The target was an ABM domain-containing protein from Actinomycetes, possibly a single domain of a larger protein. The site lay where a helical stretch meets a β-strand, and the binder was a nanobody.

Target sequence: MFSLVVQMEVQPERRDEFLAGMAANAEASVRDEPGCLRFDVCSVEGDDNRFVLYELYTDAAAFAAHKAAPHFARWRTVAEQVLVAQVNTPGQLLVTHTAEESA

Starting nanobody: EVQLVESGGGLVQPGGSLTLSCAASGFTDDFDSMAWYRQAPGKKRELVAGIGYSGSTKYMDSVKGRFTISRDNAKNSVYLQMNSLRAEDTAVYYCARGNVYDLDREELWGSWGQGTLVTVSS

Predicted complex (target, then binder):
Amino acid sequence: MFSLVVQMEVQPERRDEFLAGMAANAEASVRDEPGCLRFDVCSVEGDDNRFVLYELYTDAAAFAAHKAAPHFARWRTVAEQVLVAQVNTPGQLLVTHTAEESA
Amino acid sequence: EVQLVESGGGLVQPGGSLTLSCAASGFTDDFDSMAWYRQAPGKKRELVAGIGYSGSTKYMDSVKGRFTISRDNAKNSVYLQMNSLRAEDTAVYYCARGNVYDLDREELWGSWGQGTLVTVSS
Repeated sequence: MFSLVVQMEVQPERRDEFLAGMAANAEASVRDEPGCLRFDVCSVEGDDNRFVLYELYTDAAAFAAHKAAPHFARWRTVAEQVLVAQVNTPGQLLVTHTAEESA
Repeated sequence: EVQLVESGGGLVQPGGSLTLSCAASGFTDDFDSMAWYRQAPGKKRELVAGIGYSGSTKYMDSVKGRFTISRDNAKNSVYLQMNSLRAEDTAVYYCARGNVYDLDREELWGSWGQGTLVTVSS
């Protein structure tokens, strides 16, 4: 499985716009892409303007399909307005464990 | 890894023109921004012009109206057209590339070229 870790620095005054656009992208990615298995958005302790994304895809072709999706294109227009920079770290998922839902 | 190679530098008279080119090779991200920085002797490196992946541009005030940045995504290249050159434009010019949206933030650029010298002298 293809993994992507993304570190983002956000313009402080555009943080709410970032969260709205990123939430829409994350939701649509999991909803509309059969190859998008996970899309987490995390804050960074001690820095209100930095975020870490964890994305998981079935393979590299599924990630290519993600980049071609209409919700990704909409995210890209938001990103140019709200981000300072990002760093993408692609990889492979080697080990995973998920706690079962208790309810 | 991305390698950036600048070309087009040289000696030119005041009022002259030069076109700088920067070609990227190796793995590239379609979404990268690209920029030209310059460093004159004894001065810190400064942004000259930048261009986002959507084509939005930014210029330092002293070059506005004289310099034009452009990109050719099919060739993975960025260009700087420099017109009406002045002695104060003498510097080593560096190409930069990365997922940078605030183009002024020199520390954020992931890849840099080796530089090309532009000398404006009579």

Numbering is sequential along each chain and follows no antibody scheme. All structures and effects on binding were a prediction model's best guesses, and none was measured.

At the start, the nanobody's CDR1 and CDR2 faced the target's helical residues K67, F72, R76 and E80, while CDR3 paired its backbone with the target strand at V84 and Q86. Each mutant was made from the best nanobody so far, called the parent sequence, and compared with it.

## Mutant 1: V100→M

V100→M lengthened a CDR3 side chain that only grazed target V84 and A85. The substitution probably left the nanobody binding far less tightly, according to the prediction, and was dropped. No reliable pose emerged. Valine may have helped keep this segment extended, or methionine may have lacked room.

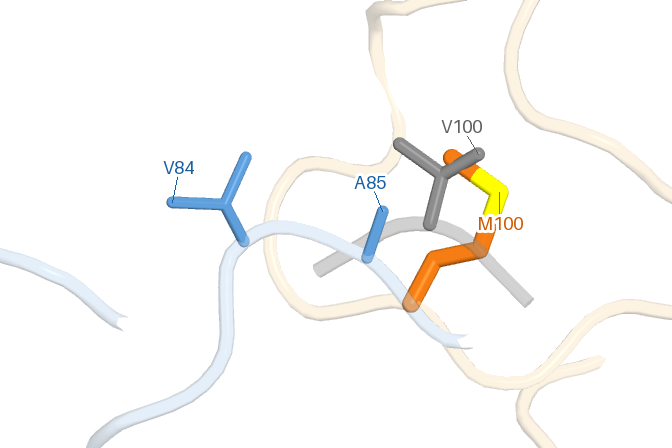
V100→M near target V84 and A85, with the old side chain gray, the new one orange and target residues blue. Only one of the repeated predictions is pictured each time, with dashes for its possible hydrogen bonds; the description keeps to bonds found in a majority of the models.

## Mutant 2: S54→G + N99→D

S54→G + N99→D changed a CDR2 serine that hydrogen-bonded to target E80 and a CDR3 asparagine that lay against target Q86, backbone paired to backbone. In predicted binding, the parent sequence held a large advantage and was kept. The mutant could not be placed with confidence. Losing the serine hydroxyl was a plausible cause, but the substitutions were not separated.

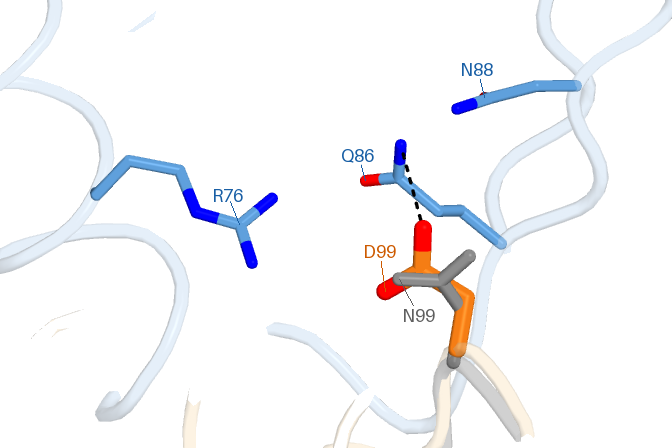
N99→D with target R76, Q86 and N88.

## Mutant 3: N99→E

N99→E put a longer, acidic side chain on the residue paired with target Q86. This mutant was predicted to associate more readily and became the parent sequence. E99 kept the backbone pairing and added a hydrogen bond to Q86 and a salt bridge to target R76. Its extra reach apparently outweighed losses nearby, including the hydrogen bond from binder Y101 to Q86.

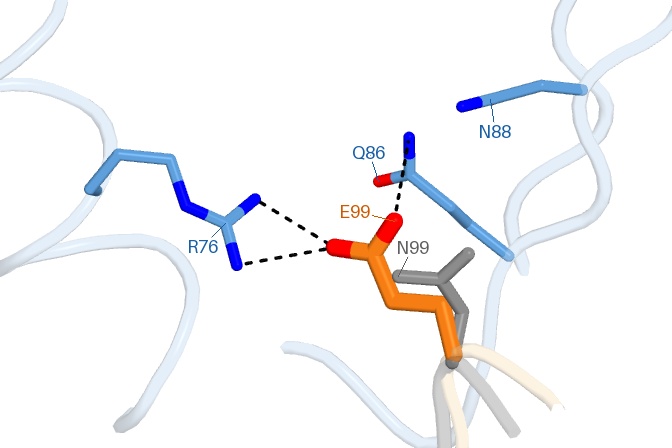
N99→E with target R76, Q86 and N88.

## Mutant 4: Y101→H + R105→H

Y101→H + R105→H altered CDR3. The tyrosine had hydrogen-bonded to target R76 and rested against E80, L83, V84 and A85, and the arginine had formed a salt bridge with target E9. With these substitutions, predicted binding weakened sharply, and neither was kept. There was no dependable pose. I suspected that histidine could not fill the tyrosine's place, although losing the arginine may have contributed.

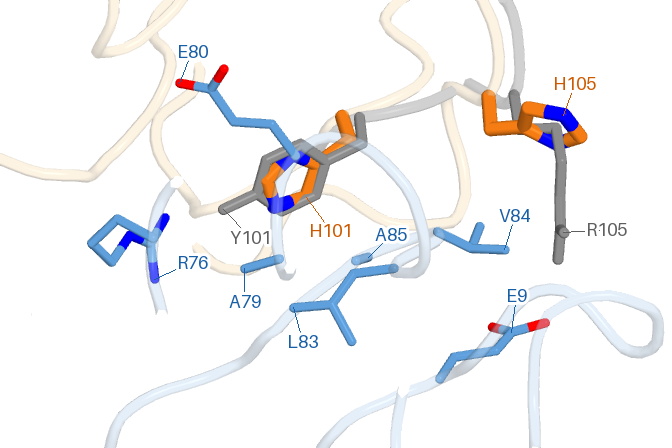
Y101→H + R105→H with target E9, R76, E80 and L83 to A85.

## Mutant 5: D102→W

D102→W enlarged a CDR3 residue whose backbone paired with that of target V84. Given this substitution, the model expected essentially unaltered binding, so the parent sequence stood. Tryptophan kept the pairing and leaned on target Q11 and V84. That the added packing bought nothing suggested this position worked mainly through its backbone.

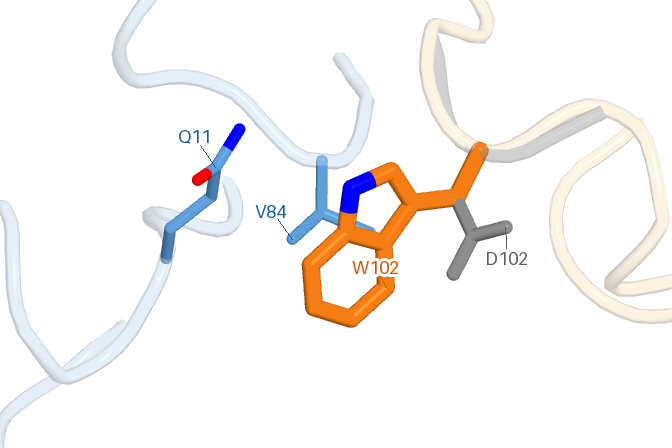
D102→W with target Q11 and V84.

## Mutant 6: F31→Y + L108→A

F31→Y + L108→A changed a CDR1 ring resting on target F72 and R76 and a CDR3 leucine touching target A85. For this pair, computed binding was about steady, and neither was carried forward. Y31 kept the ring contacts, while A108 scarcely reached A85. Small gains elsewhere, such as a hydrogen bond from binder E99 to target N88, may have offset the lost packing.

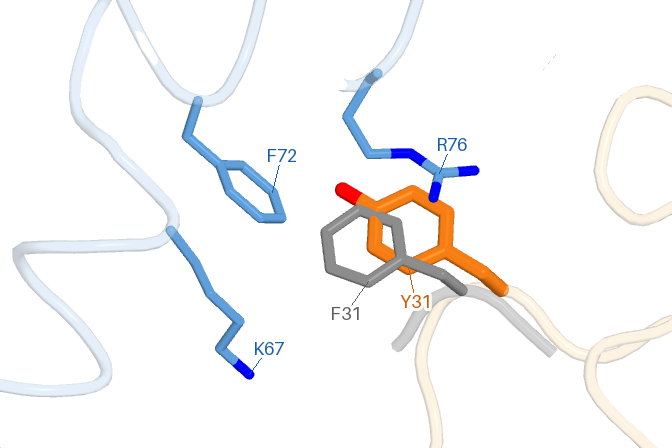
F31→Y with target K67, F72 and R76.

## Mutant 7: G52→F + E99→Q

G52→F + E99→Q gave a ring to a CDR2 glycine with no lasting target contact and neutralized the glutamate that bridged to target R76. By the model's estimate, the nanobody probably bound more tightly, and this became the parent sequence.

F52 settled against target E80, and Q99 kept the contacts with target Q86. Binder Y101 regained its hold on Q86, although the salt bridges to target R76 and E9 were gone. Better packing may have outweighed charge pairing, but neither substitution could be credited alone.

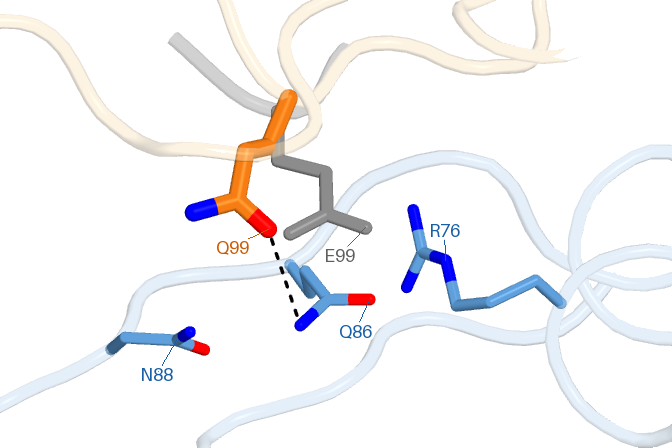
E99→Q with target R76, Q86 and N88.

## Mutant 8: S54→T + S56→F

S54→T + S56→F enlarged two CDR2 serines, the first hydrogen-bonded to target E80 and the second only brushing it. The predicted advantage in binding went to the parent sequence, which stayed. T54 kept the hydrogen bonding and added packing, while F56 remained peripheral. These contacts did not explain the decline.

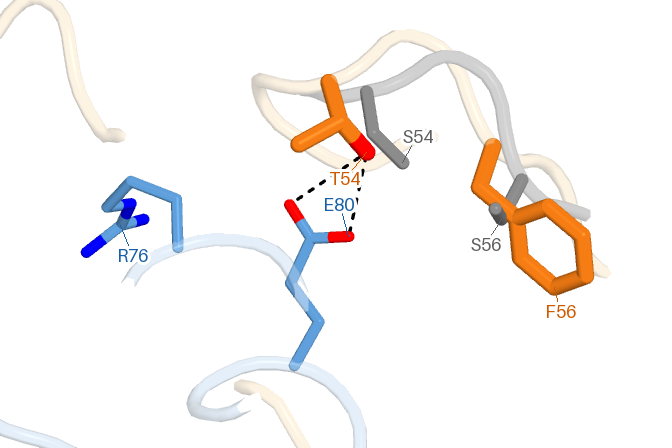
S54→T + S56→F with target R76 and E80.

## Mutant 9: Y101→V + D102→F

Y101→V + D102→F replaced the tyrosine lodged between the target's helix and strand, along with its neighbor; both had paired with the backbone of target V84. The mutant was predicted to associate far less readily and was discarded. It found no convincing pose. Since position 102 had accepted tryptophan earlier, losing the tyrosine was the likelier cause.

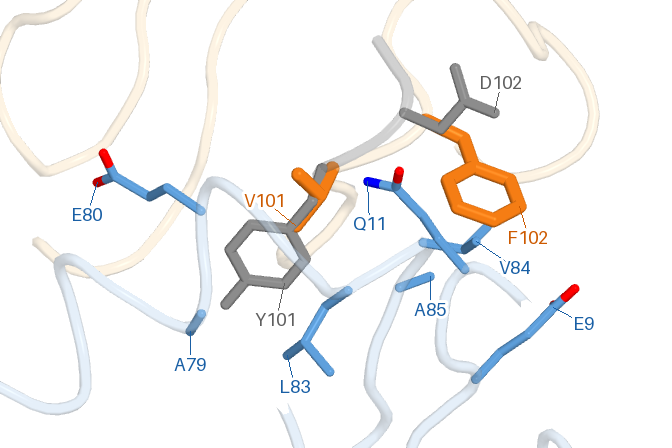
Y101→V + D102→F laid onto the parent's pose, with target E9, Q11, A79, E80 and L83 to A85.

## Mutant 10: Y101→I

Y101→I changed only the tyrosine, which had hydrogen-bonded to target R76 and Q86 and touched A79, E80 and L83 through Q86. With isoleucine, modelled binding weakened greatly, and Y101 stayed. No trustworthy complex emerged. Hydrophobicity alone was apparently insufficient, presumably because isoleucine offered neither a flat ring nor a hydroxyl.

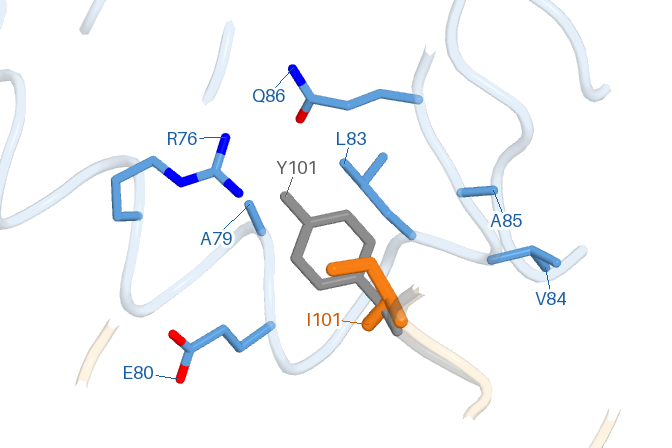
Y101→I with target R76, A79, E80 and L83 to Q86.

## Mutant 11: Q99→V

Q99→V shortened the residue that met target Q86 through both backbone and side chain. Given valine, the model expected much diminished binding, and the parent sequence was retained. Backbone pairing survived, but the side-chain hydrogen bond disappeared, as did the bond from binder Y101 to target R76. A short, branched hydrocarbon seemed poorly suited to these polar surroundings.

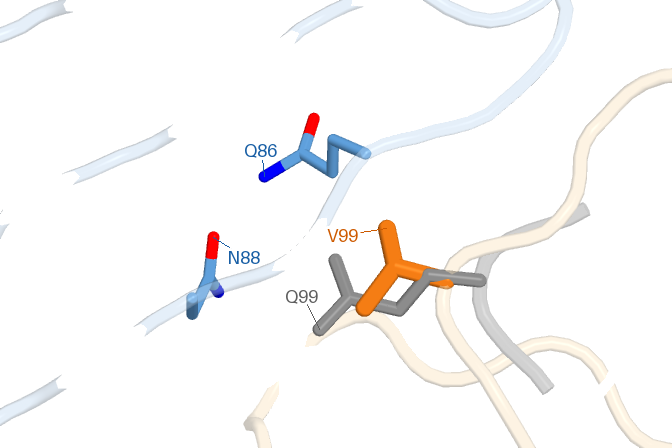
Q99→V with target Q86 and N88.

## Mutant 12: F31→Y

F31→Y, now on its own, added a hydroxyl to the ring lying against target K67, F72 and R76. For this mutant, predicted binding was roughly level, and phenylalanine was kept. Tyrosine preserved the packing and hydrogen-bonded to the K67 backbone. That bond may only have repaid the cost of taking the hydroxyl out of water.

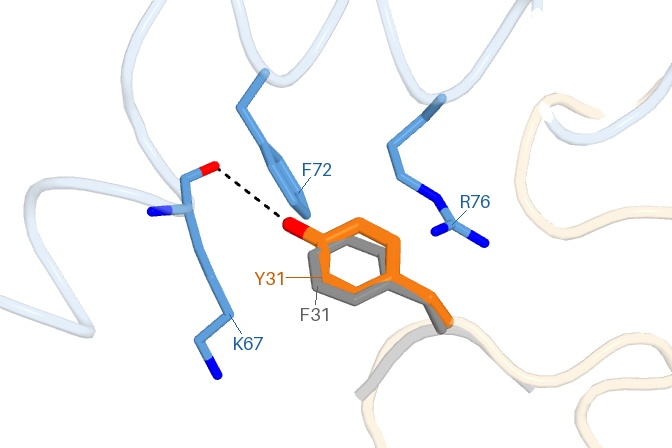
F31→Y with target K67, F72 and R76.

## Mutant 13: Q99→T

Q99→T put a small polar residue in place of the glutamine bonded to target Q86. It probably left binding far looser, on the model's reckoning, and was rejected. Like valine, threonine kept the backbone pairing and packing but lost the side-chain hydrogen bond. Polarity apparently did little without reach, and branching near the backbone may also have hurt.

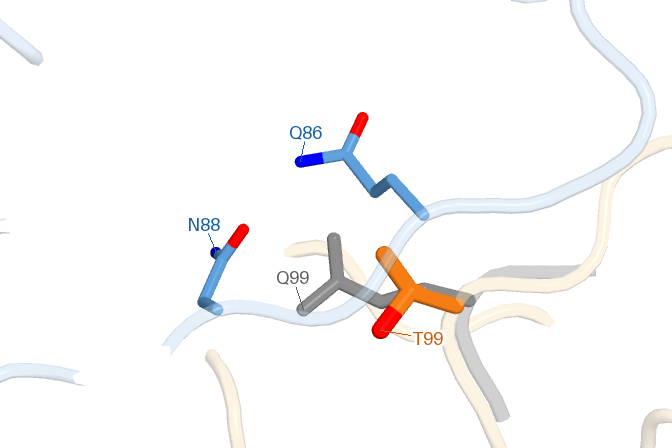
Q99→T with target Q86 and N88.

## Mutant 14: Y101→V + R105→N

Y101→V + R105→N replaced the ring between the target's helix and strand, and an arginine that by now only skimmed target E9 and V84. Computed binding favored the parent sequence by a wide margin, so it remained. The mutant had no credible pose. With the arginine so loosely engaged, the missing tyrosine was again the likelier explanation.

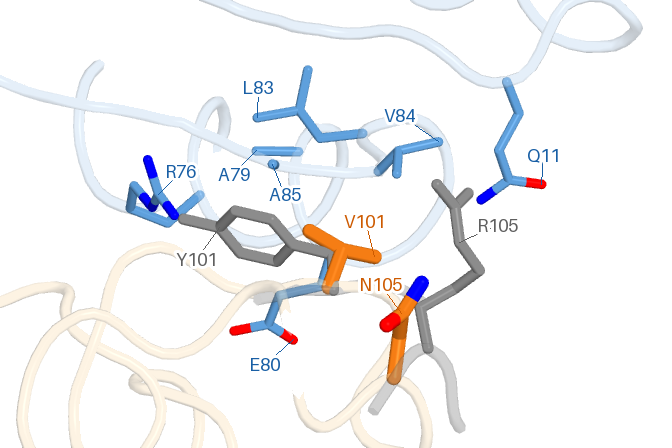
Y101→V + R105→N with target Q11, R76, E80 and L83 to A85.

## Mutant 15: Q99→Y

Q99→Y exchanged the glutamine on target Q86 for a long aromatic residue. The mutant was expected to associate about as readily as the parent sequence and did not replace it. Y99 kept the backbone pairing and reached target N88, packing and hydrogen-bonding there. Binder D32 gained a salt bridge to target R76, but binder F31 lost its packing, so gains and losses may have cancelled.

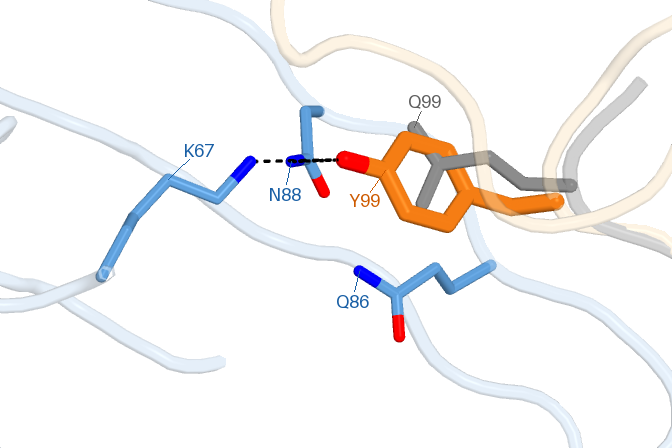
Q99→Y with target K67, Q86 and N88.

## Mutant 16: F31→E + S54→N

F31→E + S54→N changed the ring on target K67, F72 and R76 and the serine bonded to target E80. With both, predicted binding fell steeply, and the pair was dropped. E31 formed a salt bridge with K67, and N54 still hydrogen-bonded to E80. However, the backbone bond from position 54 and the packing of binder F52 on E80 were lost. The missing ring, a disturbed CDR2, or both could have been responsible.

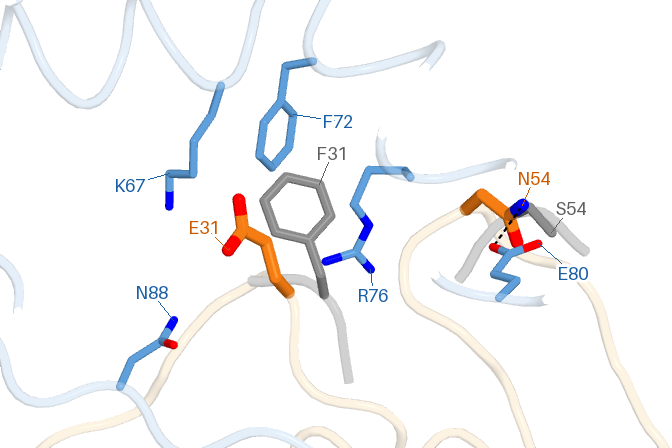
F31→E + S54→N with target K67, F72, R76, E80 and N88.

## Mutant 17: F52→L

F52→L swapped the CDR2 ring resting on target E80 for a smaller aliphatic side chain. Given leucine, the model expected improved binding, and the substitution was kept. L52 touched the same glutamate. It may have fitted more comfortably along that residue's methylene groups, but the contacts alone did not explain the gain.

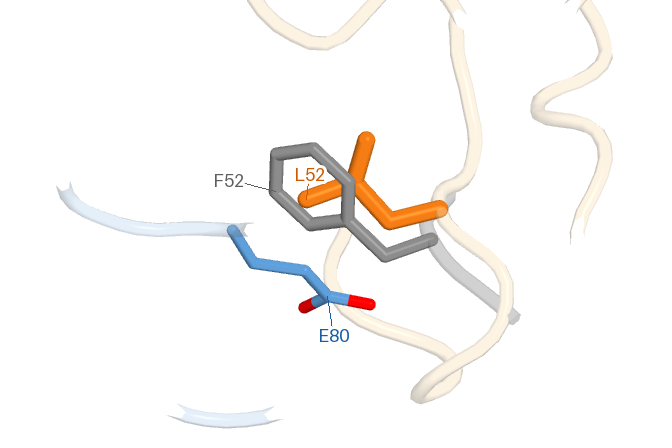
F52→L with target E80.

## What the predictions favored

The best design was mutant 17, which carried G52→L + N99→Q relative to the start. It was predicted to bind far better than the starting nanobody, with a confidently modelled interface.

Final nanobody: EVQLVESGGGLVQPGGSLTLSCAASGFTDDFDSMAWYRQAPGKKRELVAGILYSGSTKYMDSVKGRFTISRDNAKNSVYLQMNSLRAEDTAVYYCARGQVYDLDREELWGSWGQGTLVTVSS

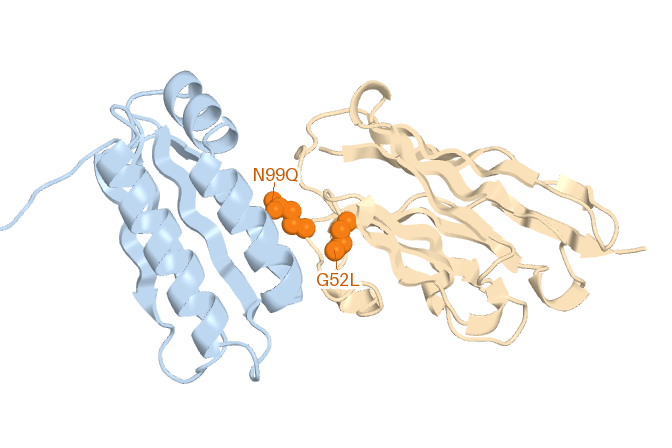
The final complex, with the target pale blue, the binder pale orange and side chains that differ from the start as orange spheres.

The predictions favored a CDR3 whose backbone paired with target V84 and Q86, with tyrosine at binder position 101 spanning helix and strand. Binder position 99 did best with a long side chain able to hydrogen-bond: glutamate improved on asparagine, and tyrosine matched the glutamine that was kept. On the helical side, the favored binder had an aromatic ring at 31 against target F72 and R76, with leucine at 52 and serine at 54 meeting target E80. Binder positions 102 and 108 seemed more forgiving.

The changes to avoid were replacing binder Y101, putting valine or threonine at 99, and putting methionine at 100. Every mutant altering binder S54 also lost ground, though always alongside another substitution. Extra bulk or a new salt bridge did not by itself ensure better predicted binding.